The target is a lumazine-binding protein from Pseudomonadota, or possibly one domain of it: MTKNLKTVPTYDYQDVVATVQKYVDGIRIGSAETCAEAFHEQAVYFGVADGEVSGGGVQTFYDFLRQNGKAPDVVAQIDVLAITPTTAVVRVDLENDSIGADYNDYVTLLKVGGVWKVIAKVYHQFGN

The starting design is a 76-residue minibinder: MSPEDRAELDRLLEKLPLPRWARRVLENALKGEKPNVEFAFEYLRKSASFREIAETPEGRAALAELRAFLEEVARR

The two are predicted to dock like this:
Amino acid sequence: MTKNLKTVPTYDYQDVVATVQKYVDGIRIGSAETCAEAFHEQAVYFGVADGEVSGGGVQTFYDFLRQNGKAPDVVAQIDVLAITPTTAVVRVDLENDSIGADYNDYVTLLKVGGVWKVIAKVYHQFGN
Amino acid sequence: MSPEDRAELDRLLEKLPLPRWARRVLENALKGEKPNVEFAFEYLRKSASFREIAETPEGRAALAELRAFLEEVARR
Repeated sequence: MTKNLKTVPTYDYQDVVATVQKYVDGIRIGSAETCAEAFHEQAVYFGVADGEVSGGGVQTFYDFLRQNGKAPDVVAQIDVLAITPTTAVVRVDLENDSIGADYNDYVTLLKVGGVWKVIAKVYHQFGN
Repeated sequence: MSPEDRAELDRLLEKLPLPRWARRVLENALKGEKPNVEFAFEYLRKSASFREIAETPEGRAALAELRAFLEEVARR
């Protein structure tokens, strides 16, 4: 008899949120090192900023953090949109980063070797 | 950044229809132990607003004036 089994345990959701929280915490304190705990080394980020596609490998995001510093007033909401045993999609609604900009992010994660890491961030930067 | 430098930055930016966040990118370029004006301009250059300004001789001159000011401040 086939059983209706839970495919993703609750603590995987919690670990995904905790991983994405490290990204937000790194923005708040202006620490590329803290963000790097959340991102895979091969991660990429791309988005639309002032009408143009911008982005590249995750090192360019770390350079942005080092250049622009902390965002003590940053506010973020983290929502898990989809999850499988090895993948996740998370929305981050983020306000007031180090340049005073607001964003909506779609962050995708992989679980490799028991560890969740961000592999891509796709974002919209608001001009307000 | 001194109050005088901030006022001059305001004057230079008045002429440029850049996104609201551009000011903070430029101010941040002057902070810290190693100011980095080139990084700030590479970030701004990717925007449509910057490219539209750069389509005219007047816009290019204004951007050059802005850059020269920031580089002078960074050298102090």

The site spans a target helix carrying D63, F64, Q67 and N68, a loop with S98, I99 and A101, a C-terminal stretch with Q125 and N128, and an acidic patch at D50 and E52. At the start, the binder's second helix lies against target I99, its third covers target F64, and the beginning of its fourth meets the acidic patch.

Every structure here is computed, and each swap's effect is inferred from those predictions rather than measured. Each variant is compared with the template, the best design so far, and its swap is carried forward only if it ranks better.

A40Q, in the binder's third helix, gives a large predicted gain and becomes the template. Alanine has no lasting contact, whereas glutamine rests against target Q67 and hydrogen bonds to target N68. The backbones of binder N28 and A29 also gain bonds to target Q67. A longer side chain that both donates and accepts hydrogen bonds probably suits this pair of amides.

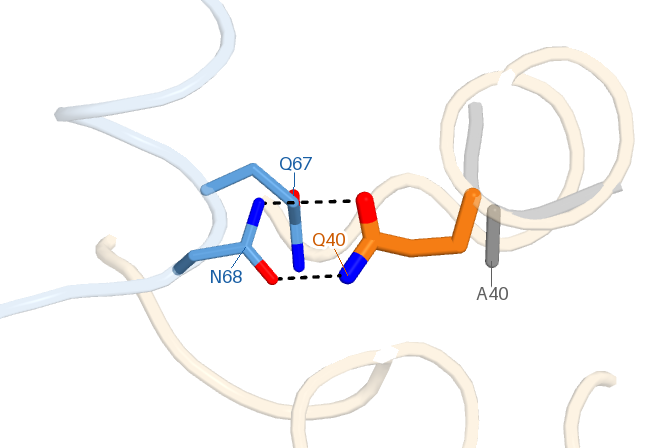
A40Q is shown with target Q67 and N68, with the old side chain in gray, the new one in orange and the target's residues in blue. Dashes in these pictures mark polar contacts in a single prediction; the discussion ignores those that don't recur across predictions.

A48H, at the start of the fourth helix, ranks worse. Histidine keeps the backbone hydrogen bond to target D50 but loses alanine's packing against it, and binder K46 loses its bonds to target Y123 and Q125. Other binder residues pick up contacts with D50, which suggests that the larger ring shifts the local fit.

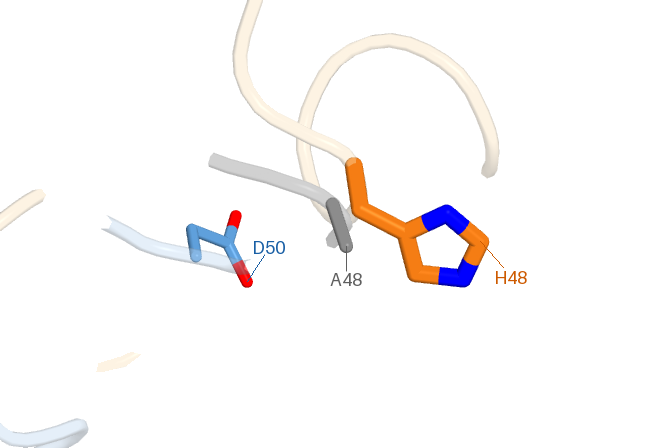
A48H is shown beside target D50.

S47Y, in the loop before the fourth helix, is predicted to be advantageous and joins the template. Serine only grazes target D50, while tyrosine lies against target A49 and D50 and hydrogen bonds to target Q125. Binder S49 also gains bonds to D50. The ring's reach appears to outweigh the loss of binder K46's bonds and of the contact between binder Y43 and target I99.

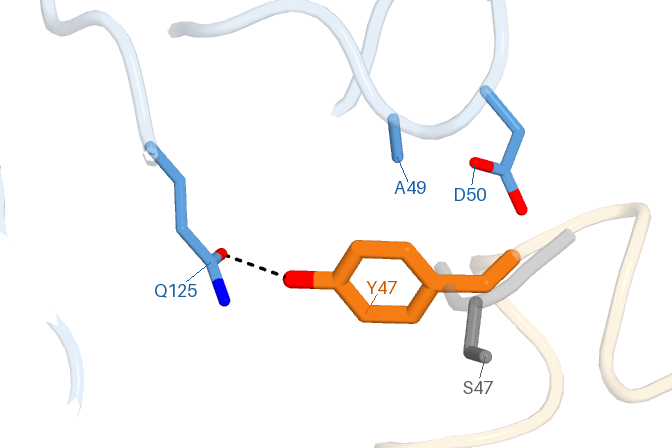
S47Y is shown with target A49, D50 and Q125.

N36D, in the loop before the third helix, is predicted to be tolerated, ranking about level, and the template stays. Asparagine and aspartate both just brush target Q67, so the added charge probably has little to act on.

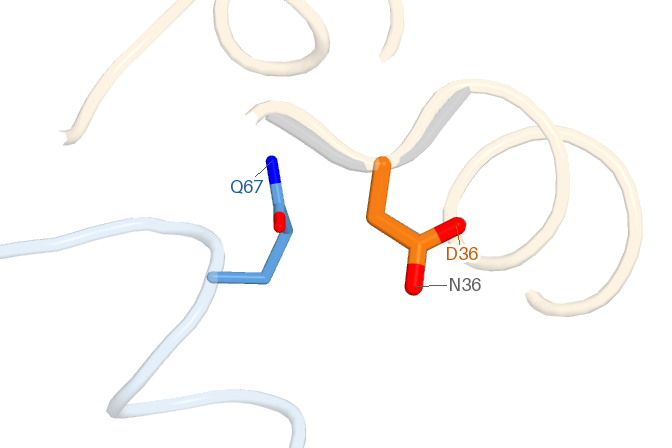
N36D appears next to target Q67.

F39K, in the third helix, is expected to hurt. Phenylalanine covers target D63, F64 and Q67, whereas lysine hardly reaches D63 and Q67 and leaves F64 altogether. No salt bridge forms with the aspartate. This face of the target helix seems to favor a broad ring over a complementary charge.

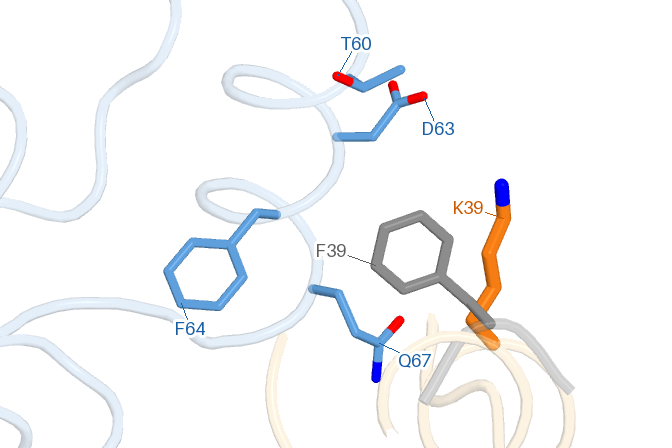
F39K is drawn with target T60, D63, F64 and Q67.

S49D, in the fourth helix, is predicted to be very damaging. Serine bonds to target D50 through both side chain and backbone, but aspartate holds no steady contact. Binder Y47 and A48 also let go of D50, and binder R51 moves its salt bridge from target E52 to D50. Repulsion between the two aspartates is a likely cause.

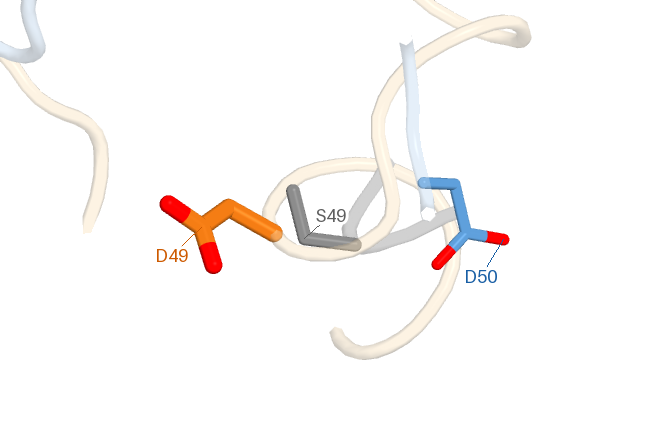
S49D is shown with target D50.

P19S, in the loop before the second helix, is a predicted loss. Proline skims target N128, while serine hydrogen bonds to its backbone and binder W21 gains contact with it too. These contacts do not explain the result, though proline's rigidity may help shape the loop.

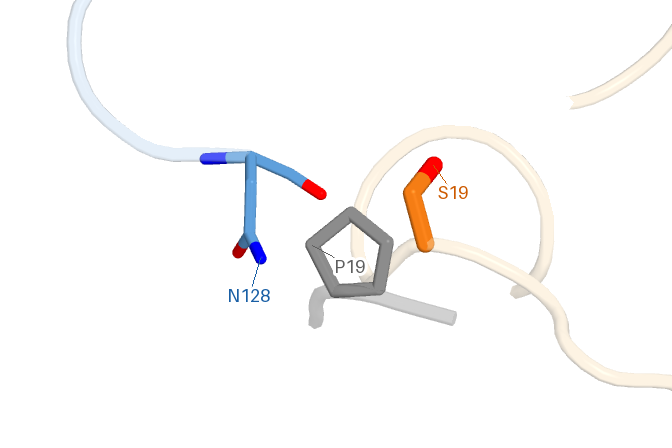
P19S appears beside target N128.

N28T, in the second helix, ranks far worse. Asparagine links two parts of the target, bonding to Q67 and N68 on one side and the backbone of S98 on the other. Threonine keeps the bonds to the target helix but loses the S98 bond and the packing against N68. Binder R24 takes up a bond to target S98, yet the shorter, branched side chain seems a poor substitute for the bridging amide.

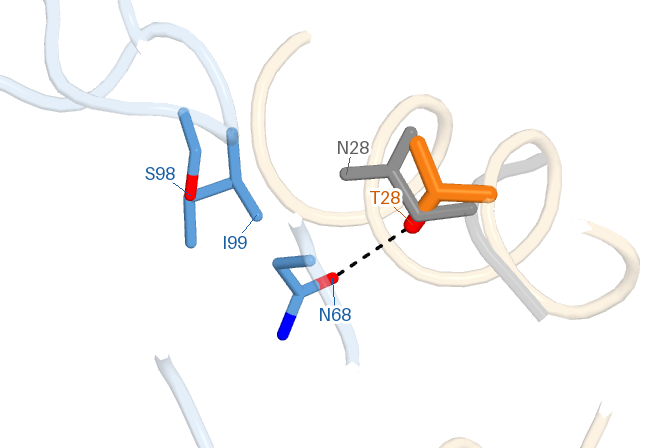
N28T is drawn with target N68, S98 and I99.

S49A is predicted to be harmful. Without the hydroxyl, this binder position loses both its side-chain and backbone bonds to target D50 and scarcely touches it. The penalty is milder than with aspartate, consistent with one cost for removing the hydrogen bonds and another for adding a negative charge.

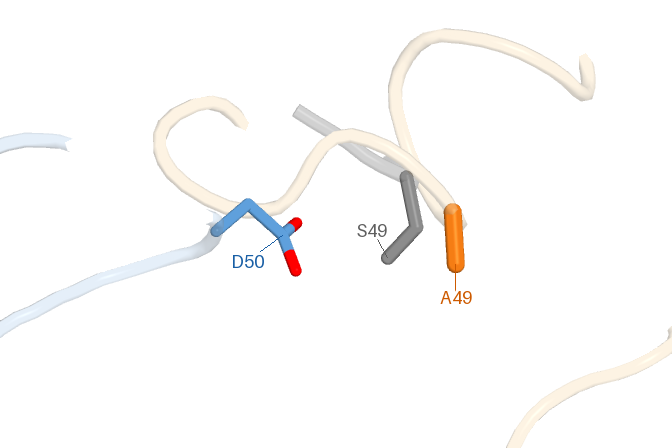
S49A is shown next to target D50.

Y43S, in the third helix, ranks worse. Tyrosine sits against target F64, while serine makes no persistent contact. As at binder position 39, removing a ring probably leaves part of this hydrophobic surface uncovered.

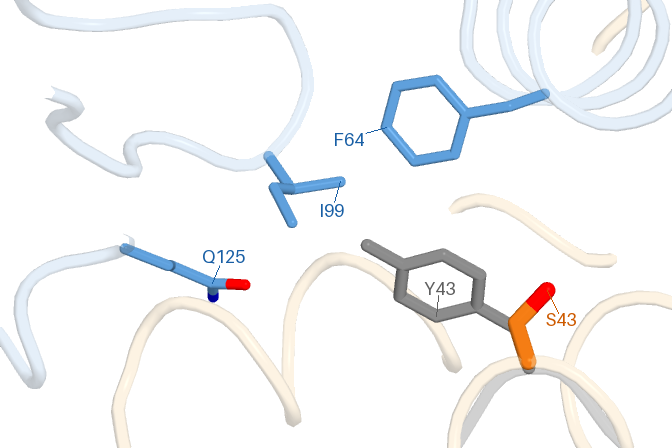
Y43S appears with target F64, I99 and Q125.

G32V, in the loop after the second helix, is expected to help and is carried into the template. Glycine makes no stable contact, whereas valine presses against target Q67. Binder K34 gains a backbone bond to that glutamine and binder N36 packs against it, although binder Q40 no longer does. Binder N28 trades its bond to target Q67 for one to the backbone of target N68. The added nonpolar bulk may help the loop settle around Q67.

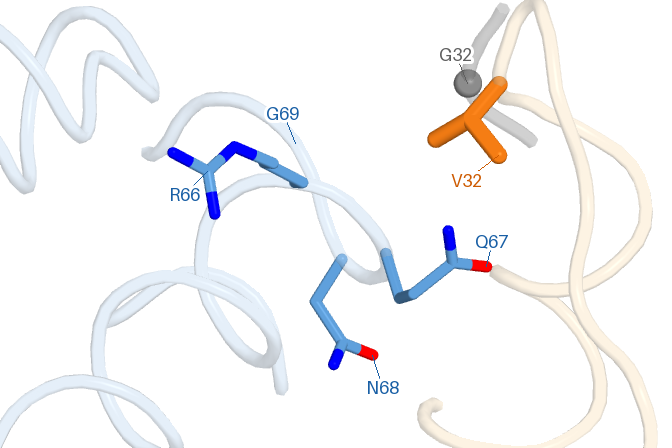
G32V is shown with target R66, Q67, N68 and G69.

W21F, in the second helix, is predicted to be damaging. Tryptophan rests on target I99, and phenylalanine touches that residue plus target A101 and Q125 through N128. However, binder V25 comes off I99, and binder N28 and Q40 lose bonds to the backbone of the target helix. The wider contact may come at the expense of more useful interactions.

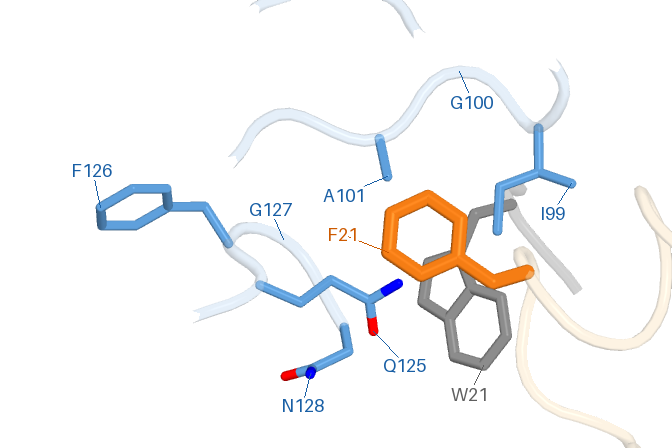
W21F is drawn with target I99 to A101 and Q125 to N128.

V25A, also in the second helix, brings a large predicted loss. Both side chains touch target I99, but alanine offers less nonpolar surface. Binder Y43 gains contacts with target I99 and Q125, while binder Y47 loses target D50 and Q125 and binder Q40 loses its bond to target Q67. Valine may act as a spacer that keeps the other contacts aligned.

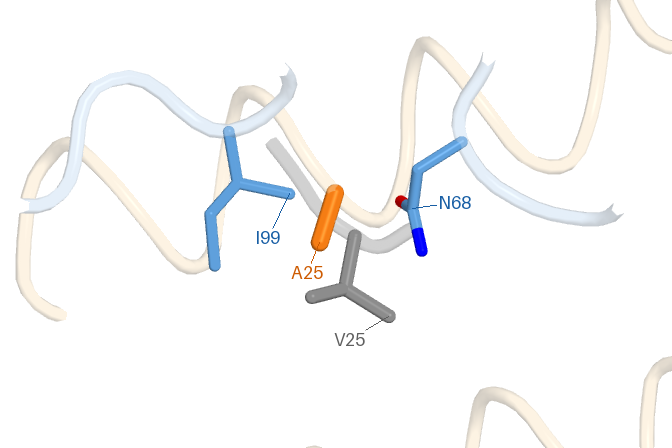
V25A appears with target N68 and I99.

K46L, at the end of the third helix, ranks far worse. Lysine lightly touches target Y45, A49, E52 and S54, whereas leucine packs against target A49 and makes a backbone bond with target D50. In exchange, binder Y47 loses target D50 and Q125, and binder A48 loses its bond to D50. Both this rearrangement and the removal of a positive charge near the acidic patch could contribute.

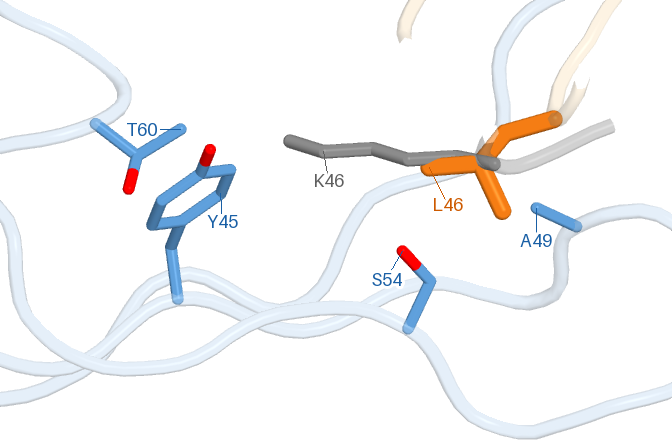
K46L is shown with target Y45, A49, S54 and T60.

A48Y is expected to hurt badly. Alanine's backbone bond to target D50 disappears, and tyrosine finds no steady partner. Binder Y47 loses target D50 and Q125, and binder S49 loses its backbone bond to D50. As with histidine, the ring seems too large to preserve the local fit.

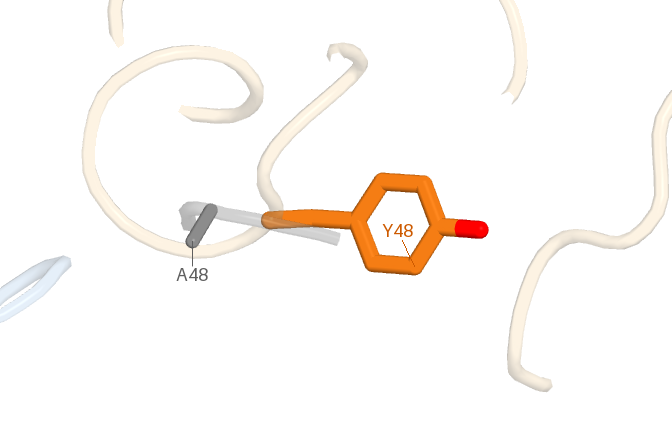
A48Y is shown with the old binder laid onto the new pose, and no target residue is close enough to be drawn.

A48L is a predicted loss. Leucine keeps the backbone bond to target D50 and adds further bonding and packing there, but binder Y47 loses its bond to target Q125. Histidine, tyrosine and leucine all rank below alanine, suggesting that bulk here disturbs the neighbors even when it makes contacts of its own.

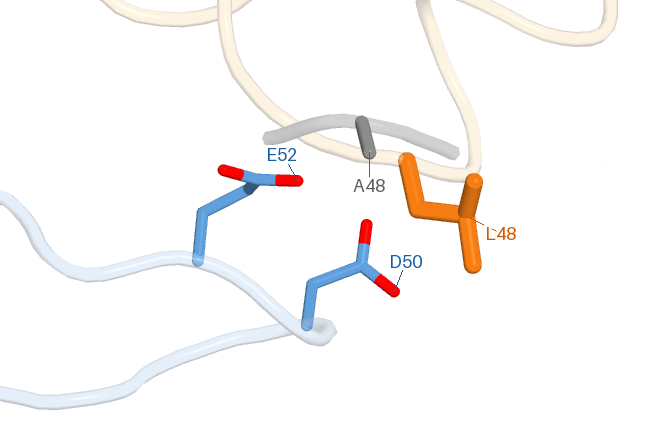
A48L is drawn with target D50 and E52.

R24W, in the second helix, ranks worse. Arginine lies against target I99, and tryptophan extends that contact to target S98 and G100. Nothing is visibly lost, so the contacts leave this outcome unexplained.

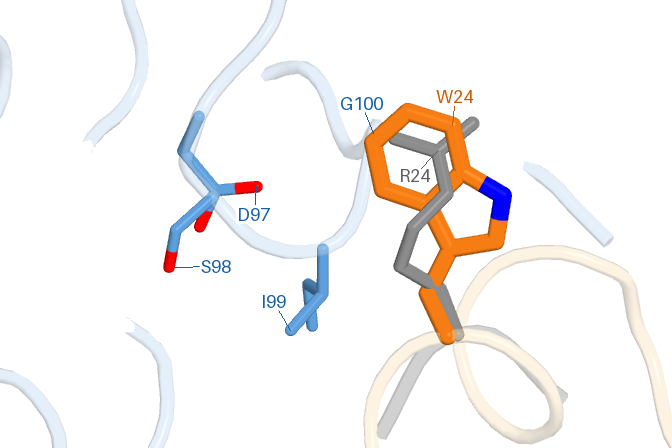
R24W appears with target D97, S98, I99 and G100.

R51I, in the fourth helix, is predicted to be very harmful. Arginine forms a salt bridge with target E52, while isoleucine has no lasting contact. Binder Y47 also loses its bond to target Q125, and binder S49 its backbone bond to target D50. The charge pair probably helps hold this whole segment against the acidic patch.

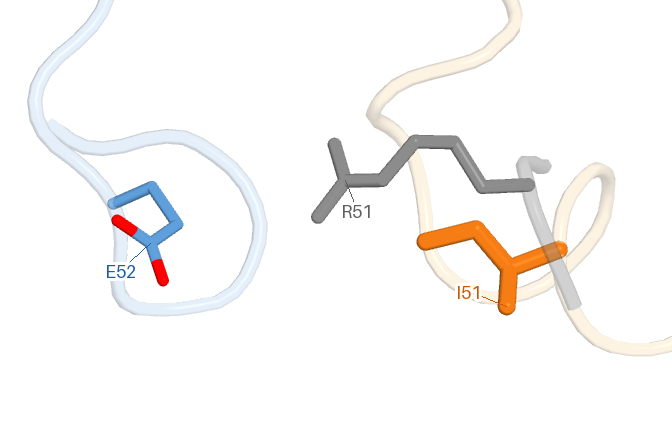
R51I is shown beside target E52.

The best design overall carries A40Q, S47Y and G32V, ranks far better than the start and has a confidently predicted interface: MSPEDRAELDRLLEKLPLPRWARRVLENALKVEKPNVEFQFEYLRKYASFREIAETPEGRAALAELRAFLEEVARR

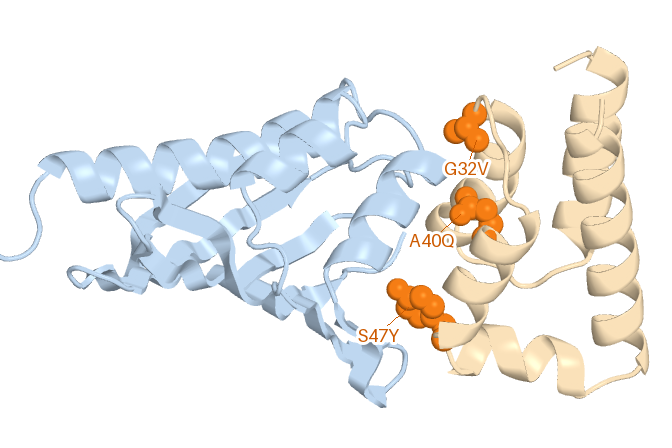
The whole final complex is shown with the target in pale blue, the binder in pale orange and the side chains that differ from the start as orange spheres.

Around target Q67 and N68, the predictions favor amides and modest nonpolar bulk: glutamine at binder position 40, valine at 32, and asparagine at 28, which also reaches the backbone of target S98. Over target F64 they favor aromatic rings at binder positions 39 and 43. Against target I99 they prefer binder W21, R24 and especially V25 to the alternatives tried, with proline kept at nearby position 19.

At the acidic patch, the predictions favor tyrosine at binder position 47 to span target D50 and Q125, a small residue at 48, a serine hydroxyl at 49 for target D50, and positive side chains at 46 and 51, the latter paired with target E52. They disfavor a negative charge at binder position 49, bulk at 48, aliphatic replacements at 46 and 51, and shorter side chains at 25, 28 and 43. They also argue against choosing a swap just because it touches more of the target, particularly when its neighbors lose hydrogen bonds in return.